A nanobody against the ABM domain of a whiE locus protein

The starting design was a nanobody (VHH) set against the ABM domain of the 42.8 kDa protein in the whiE locus of Streptomyces coelicolor.

Target sequence: VRVVLMLDVHDGMQQEFLDAYERIRDRVAAVPGHVSDQLCQSLENPTQWLLTSEWESAAPFLAWVNSDEHLDTVEPLATCVRDTHSLRYSVL

Starting design: DVQLVESGGGLVQAGGSLRLSCAASGFLGRVLALYWGRQAPGKGREWVSGISVRSGSTAYAKSVKGRFTISRDNAKNTLYLQMNNLKPEDTALYYCARWDVGGIYRTYWGQGTQVTVSS

Predicted structure:
Amino acid sequence: VRVVLMLDVHDGMQQEFLDAYERIRDRVAAVPGHVSDQLCQSLENPTQWLLTSEWESAAPFLAWVNSDEHLDTVEPLATCVRDTHSLRYSVL
Amino acid sequence: DVQLVESGGGLVQAGGSLRLSCAASGFLGRVLALYWGRQAPGKGREWVSGISVRSGSTAYAKSVKGRFTISRDNAKNTLYLQMNNLKPEDTALYYCARWDVGGIYRTYWGQGTQVTVSS
């Protein structure tokens, strides 16, 4: 499963967002079924970011996003992100 | 199922104050943040302020920083926006929203309450 998360990060909050992402990435790397992630910033609009991740299947991803550990892990995003949009794809 | 109901809007003179309320009902277990946003006539939606559900940390749009204060009463499950030194450009439909991060990351919006600032 490939998960695509589009994020709108507050102007002037880029460093706080990057610091949060580093902590999130370190914790998520240990989650069962997690394969990889990549953070990208839009070349056209610096407030627009893309976080793409790969999971072995939908089940470990859904277990993660519905866990209390996930809430604790992503909490630093609460004040630096204005909006998000999430898409999920099967990997063939 | 979480519902958001705004109140406290109205007509106020420039320089005046209003306090908006947003009653959140239902389970907030997967809600990361609560927001205030606004939409003026003929303009796009503008994010105004946010608060983390877990930590209580706050953030403000530059246009309102120092004039508006977001707060939350956890016992009443109510979000507030104290708006001071109001200006005619603050005239808008004000709505609260919640950012859910379980399953599918999604923002849910309230219906809104009208704030009109006369000069």

All structures and outcomes here were predicted by computation, and none was tested in the laboratory. Numbering is sequential along each chain, with no antibody scheme, and every substitution belongs to the binder.

The nanobody covered a helical stretch of the target and the strand that followed it. In CDR1, binder L32 and A33 lay against the helical surface around target A78. In CDR2, S52 and S55 hydrogen-bonded to target E75, and R54 paired with target D72. In CDR3, W99 rested against target L77, V81 and T84, while Y105 reached target L5 and H70. Framework residue W47 met target H10 and R82. This design served as the current lead until a variant surpassed it.

Round 1 tested I104L in CDR3, where the isoleucine rested against target R88. The substitution had a neutral influence on predicted binding and was not kept. Leucine only grazed target S86 and R88, and binder Y105 gained a backbone hydrogen bond to target T84. The exact shape of this aliphatic side chain seemed to matter little.

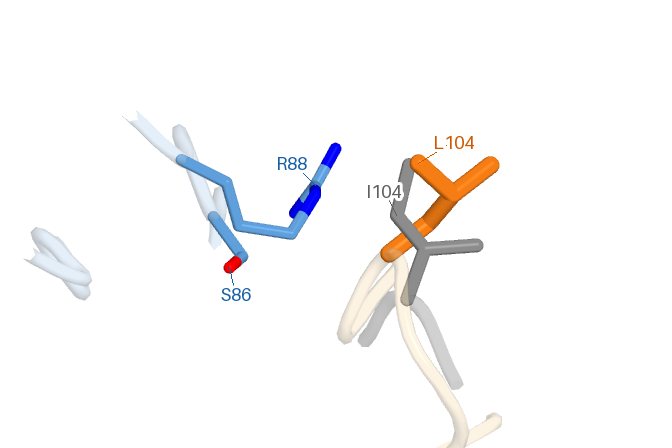
I104L beside target S86 and R88, with the old side chain in gray, the new one in orange and target residues in blue. Each close-up shows one of several predicted models, with close polar atoms joined by dashes; the text follows the consensus of the predictions, so the two can differ.

Round 2 made T107R in CDR3, replacing a threonine hydrogen-bonded to target D83. It destabilized the modelled complex and was set aside. Arginine made only faint contact with target R82 and D83, and binder W99 lost its contact with target L77. A nearby acid did not guarantee a salt bridge, and the short hydroxyl side chain probably fitted the distance better.

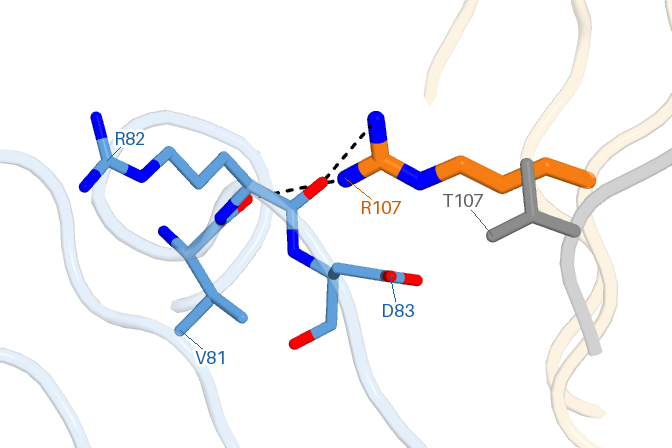
T107R with target V81, R82 and D83.

Round 3 introduced R30F in CDR1. The arginine had hydrogen-bonded to target H70 and the backbone of V65 and S67, and had lain against N66 and L71. Predicted binding stayed level, and the current lead stood. Phenylalanine retained only the N66 contact, while binder L32 reached target L77. Those hydrogen bonds apparently brought little net benefit, perhaps because water could satisfy the same groups.

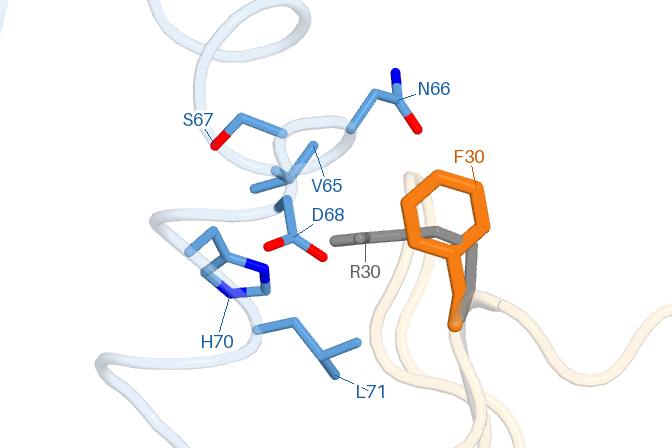
R30F among target V65, N66, S67, H70 and L71.

Round 4 tried G29D, at a CDR1 glycine that just brushed target L71. The computed binding call was no change, so glycine stayed. Aspartate was similarly marginal, and binder R54 lost its contact with L71. The position probably lay too far from the target for the charge to matter.

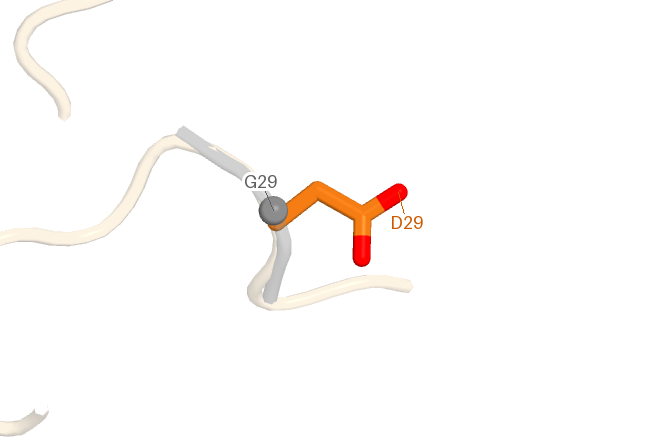
G29D, with no target residue near enough to be drawn.

Round 5 placed G102L in CDR3, where glycine lightly touched target V65 and N66. Grafting it onto the current lead loosened the predicted grip, and it was dropped. Leucine merely skimmed N66, and binder R30 lost its contact there. The added bulk found no pocket, and the loop may have needed the backbone freedom of glycine.

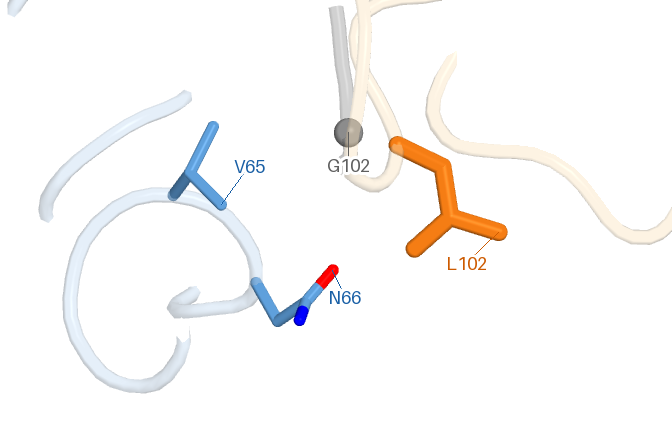
G102L near target V65 and N66.

Round 6 examined A33E in CDR1, where alanine sat against target A78. The substitution was predicted to disfavor binding and was discarded. Glutamate lay against target T79 instead, and the hydrogen bond from binder T107 to target D83 disappeared. A close nonpolar contact probably could not accommodate a longer, charged side chain.

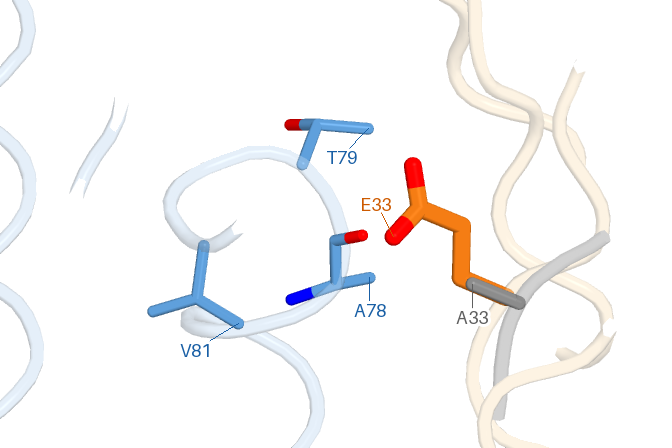
A33E with target A78, T79 and V81.

Round 7 turned to CDR2 with R54F. The arginine had formed a salt bridge with target D72 and lain along L71 and E75. The modelled complex was destabilized, so arginine remained. Phenylalanine kept only the E75 contact, suggesting that this acidic side of the helix called for a polar partner.

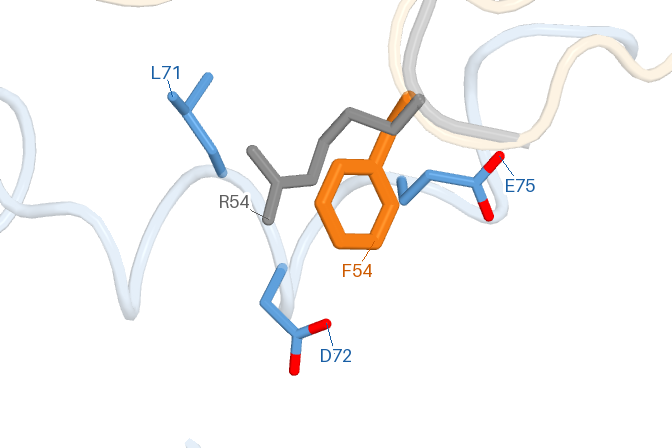
R54F facing target L71, D72 and E75.

Round 8 tested Y105L in CDR3, where tyrosine contacted target L5 and H70 and hydrogen-bonded to the histidine. Predicted binding dropped, and the substitution was not kept. Leucine lost those contacts, although its backbone hydrogen-bonded to target S86. In this version of the loop, the new bond apparently did not compensate for exchanging a long aromatic side chain for a branched one.

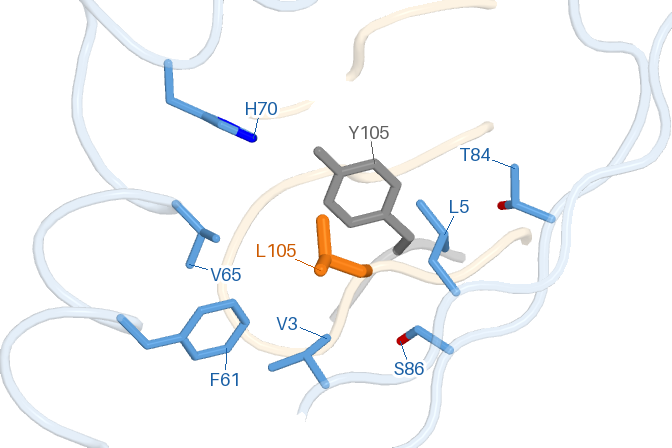
Y105L with target L5, H70, T84 and S86.

Round 9 combined R30S/G103Y. Binder R30 held its network around target V65, S67 and H70, while the backbone of G103 in CDR3 hydrogen-bonded to target N66. The computed binding call was a gain, and the double variant became the current lead. Serine scarcely reached target L71, but tyrosine settled against target F61, L62 and R88, with its backbone bonded to R88. Binder R54 added a salt bridge to target D68, and the Y105 backbone bonded to target S86. The ring's new packing was a plausible source of the gain, though neither substitution was tested alone.

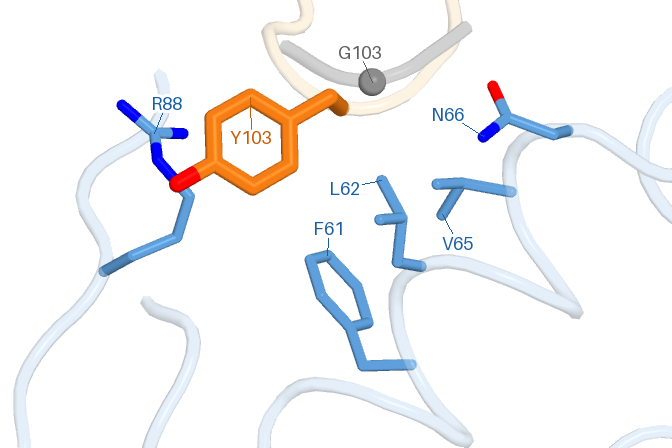
G103Y among target F61, L62, N66 and R88.

Round 10 made S57R in CDR2, where serine had only slight contact with target T79. Adding it to the current lead improved the predicted grip, and it was carried forward. Arginine formed salt bridges with target E16 and E75, and hydrogen bonds to T79 and the backbone of E75 and P76. Its length and positive charge probably let it engage oxygens beyond the reach of serine, outweighing the loss of the bridge between binder R54 and target D68.

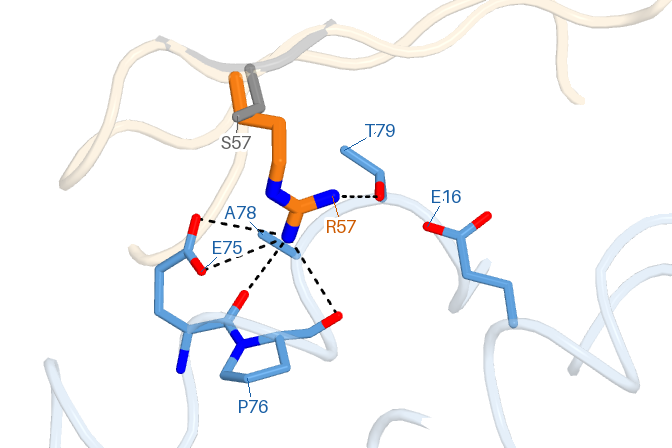
S57R with target E16, E75, P76 and T79.

Round 11 tried R54Y, again replacing the arginine that paired with target D72 and lay along L71 and E75. Its influence on predicted binding was neutral, and R54 was retained. Tyrosine rested against the same residues and hydrogen-bonded to D72. Although phenylalanine had been tested in an earlier design, the comparison suggested that a hydrogen bond donor for D72 mattered more than a full charge.

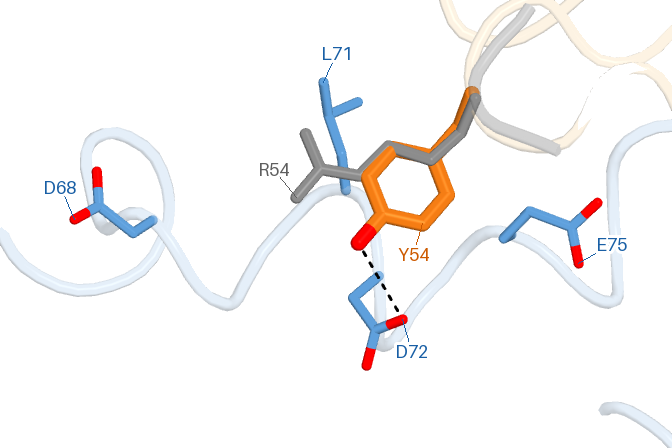
R54Y beside target L71, D72 and E75.

Round 12 removed a side chain with Y105G. The tyrosine still contacted target L5 and H70, and its backbone now bonded to target S86. The modelled stability of the complex was essentially unchanged, and the current lead stood. Glycine lost the ring's contacts but preserved the backbone bonds. Unlike in round 8, the loop now had Y103 as an anchor, which may have made the ring dispensable. Alternatively, leucine may have carried a steric cost that glycine avoided.

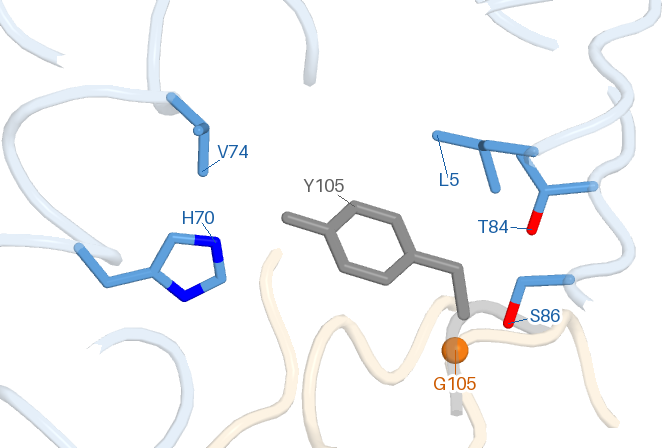
Y105G with target L5, H70 and S86.

Round 13 introduced L32D in CDR1, where leucine lay against target V74, E75 and A78. Predicted binding dropped sharply, and leucine stayed. Aspartate made only glancing contact with the helix. Binder R57 also lost its bridge to target E16, and Y105 its backbone bonds to target S86. A carboxylate was probably costly here because it faced nonpolar residues and the like charge of E75.

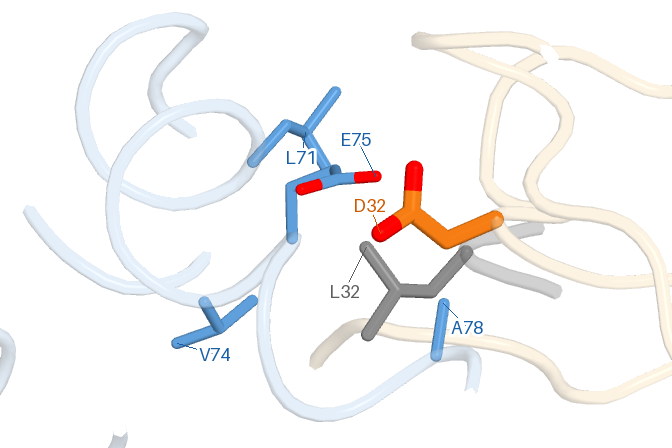
L32D facing target L71, V74, E75 and A78.

Round 14 examined V101D in CDR3, where valine touched target H70. The computed binding call was a large loss, and the variant was discarded. Aspartate hydrogen-bonded to H70 and contacted target L71, but binder L32 lost its hold on target E75 and A78. The new bond probably could not repay the cost of stripping water from a charge beside the hydrophobic patch.

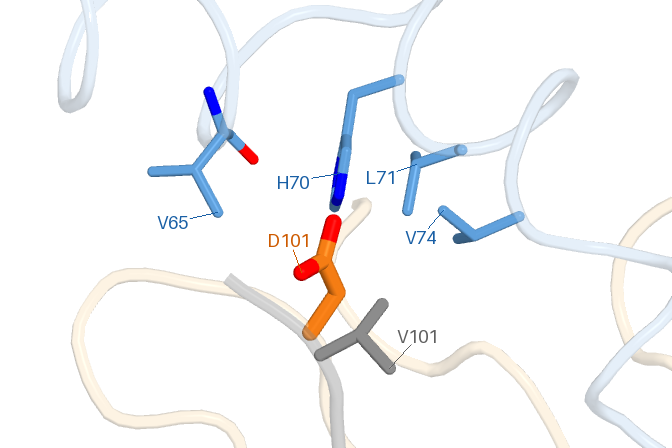
V101D with target H70, L71 and V74.

Round 15 paired S52N/Y105L. Binder S52 in CDR2 had hydrogen-bonded to target E75, and Y105 had engaged target L5, H70 and S86. Grafting both onto the current lead greatly loosened the predicted grip, and neither was kept. The variant could not be placed reliably on the target, so no contacts could explain the result. Leucine had been unfavorable before, but its share of this loss remained unknown.

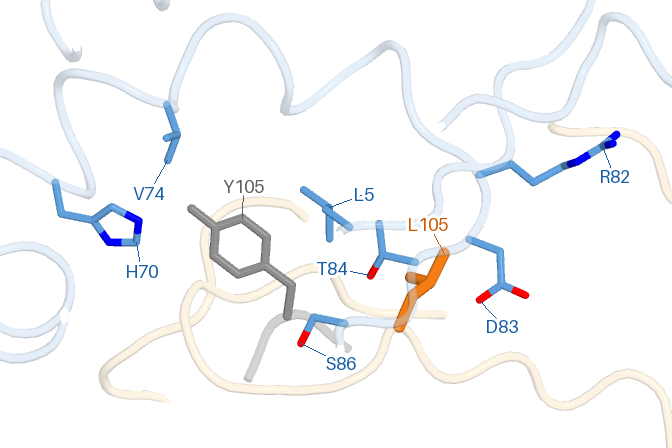
Y105L laid onto the earlier design's pose, near target L5, H70 and S86.

Round 16 made S52K/R54H in CDR2, changing the serine bonded to target E75 and the arginine paired with target D72. Together they were predicted to strongly disfavor binding, and both were dropped. Lysine lay across target E75, A78 and T79 without forming a salt bridge, while histidine hydrogen-bonded to D72. Binder R57 lost its links to target E16 and the backbone of E75 and P76. Lysine may have crowded or repelled R57, although its effect was not separated from that of histidine.

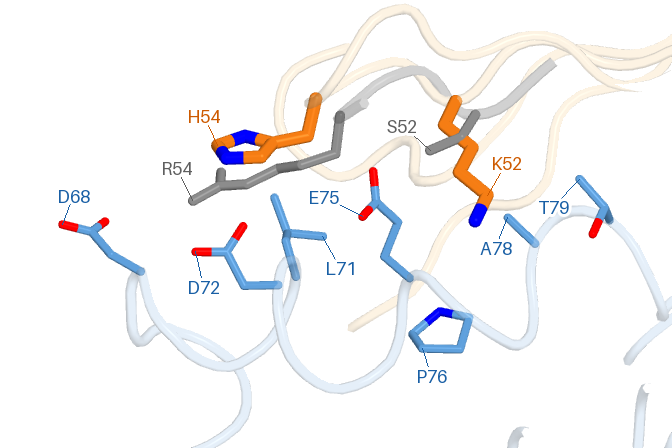
S52K/R54H with target D72, E75, A78 and T79.

Round 17 tested I104D, at an isoleucine that by now only skimmed target S86 and R88. It stabilized the modelled complex and joined the current lead. Aspartate formed a salt bridge with R88, and its backbone hydrogen-bonded to that of S86. Elsewhere, binder L32 exchanged contacts with target E75 and A78 for L71, and V101 reached target V74. Since leucine had changed little here, charge pairing was the likely benefit. Unlike the aspartates at binder positions 32 and 101, this one had an arginine for a partner.

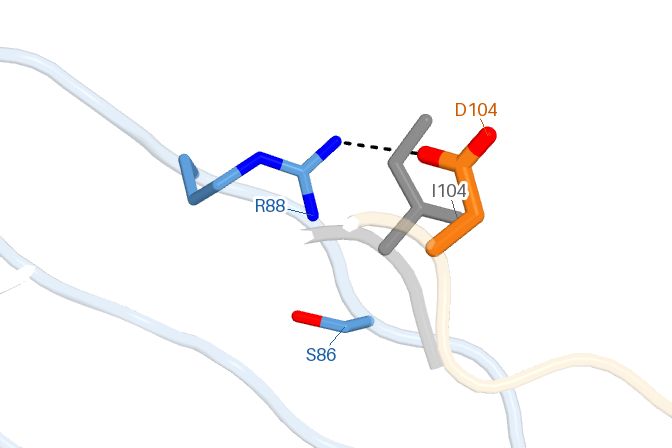
I104D beside target S86 and R88.

Round 18 combined R57A/Y105D. The arginine had engaged target E16, E75 and T79, while the tyrosine had contacted target L5, H70 and the strand from T84 to S86. Predicted binding fell, and the current lead was retained. Alanine hardly reached T79. Aspartate kept contact with L5 and made backbone bonds to S86, but lost H70. Removing the arginine's network was a likely cost given round 10, though the aspartate may also have contributed.

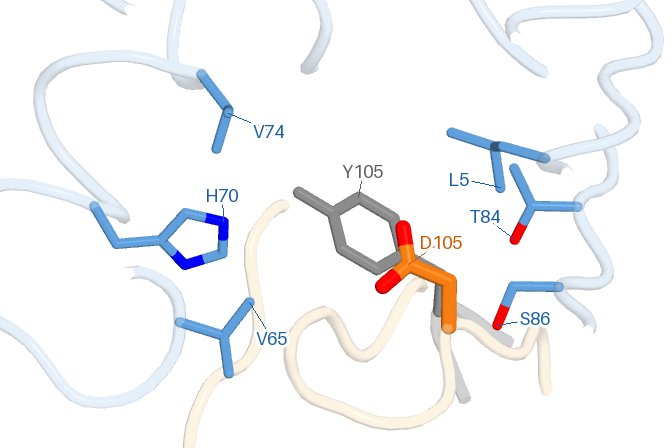
Y105D with target L5, H70, T84 and S86.

The best design overall came from round 17 and carried R30S/S57R/G103Y/I104D. It was predicted to bind far better than the starting design, and its interface was modelled with confidence.

Final design: DVQLVESGGGLVQAGGSLRLSCAASGFLGSVLALYWGRQAPGKGREWVSGISVRSGRTAYAKSVKGRFTISRDNAKNTLYLQMNNLKPEDTALYYCARWDVGYDYRTYWGQGTQVTVSS

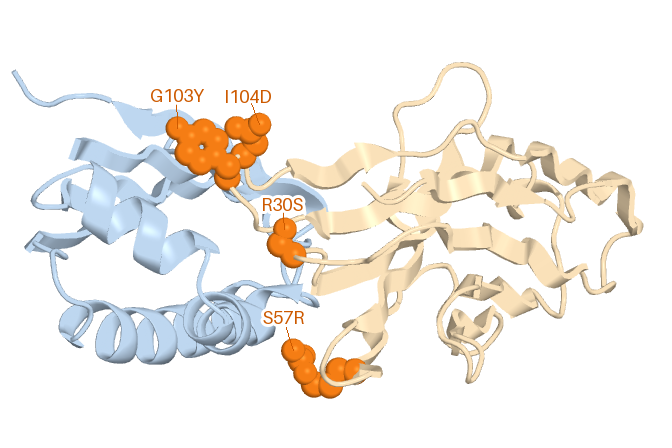
The whole final complex, with the target in pale blue, the binder in pale orange and side chains that differ from the start as orange spheres.

Taken together, the predictions favored a nonpolar center bordered by matched charges. At the center, binder L32, a small A33 and V101 covered target H70, L71, V74 and A78, alongside W99, which was never varied. The acidic side of the target favored arginine at binder position 57 for E16 and E75, and a hydrogen bond donor such as arginine or tyrosine at 54 for D72. Serine remained the safest choice at 52, though it was only replaced in double variants.

Along the target's strand, the predictions favored aspartate at binder position 104 opposite R88, threonine at 107 opposite D83, and backbone hydrogen bonds from CDR3. Tyrosine at 103, introduced together with serine at 30, extended the interface to target L62. Position 105 kept tyrosine, although glycine was tolerated in a later design. The changes to avoid were acids at binder positions 32, 33 and 101, leucine at 102 or 105, phenylalanine at 54 and arginine at 107.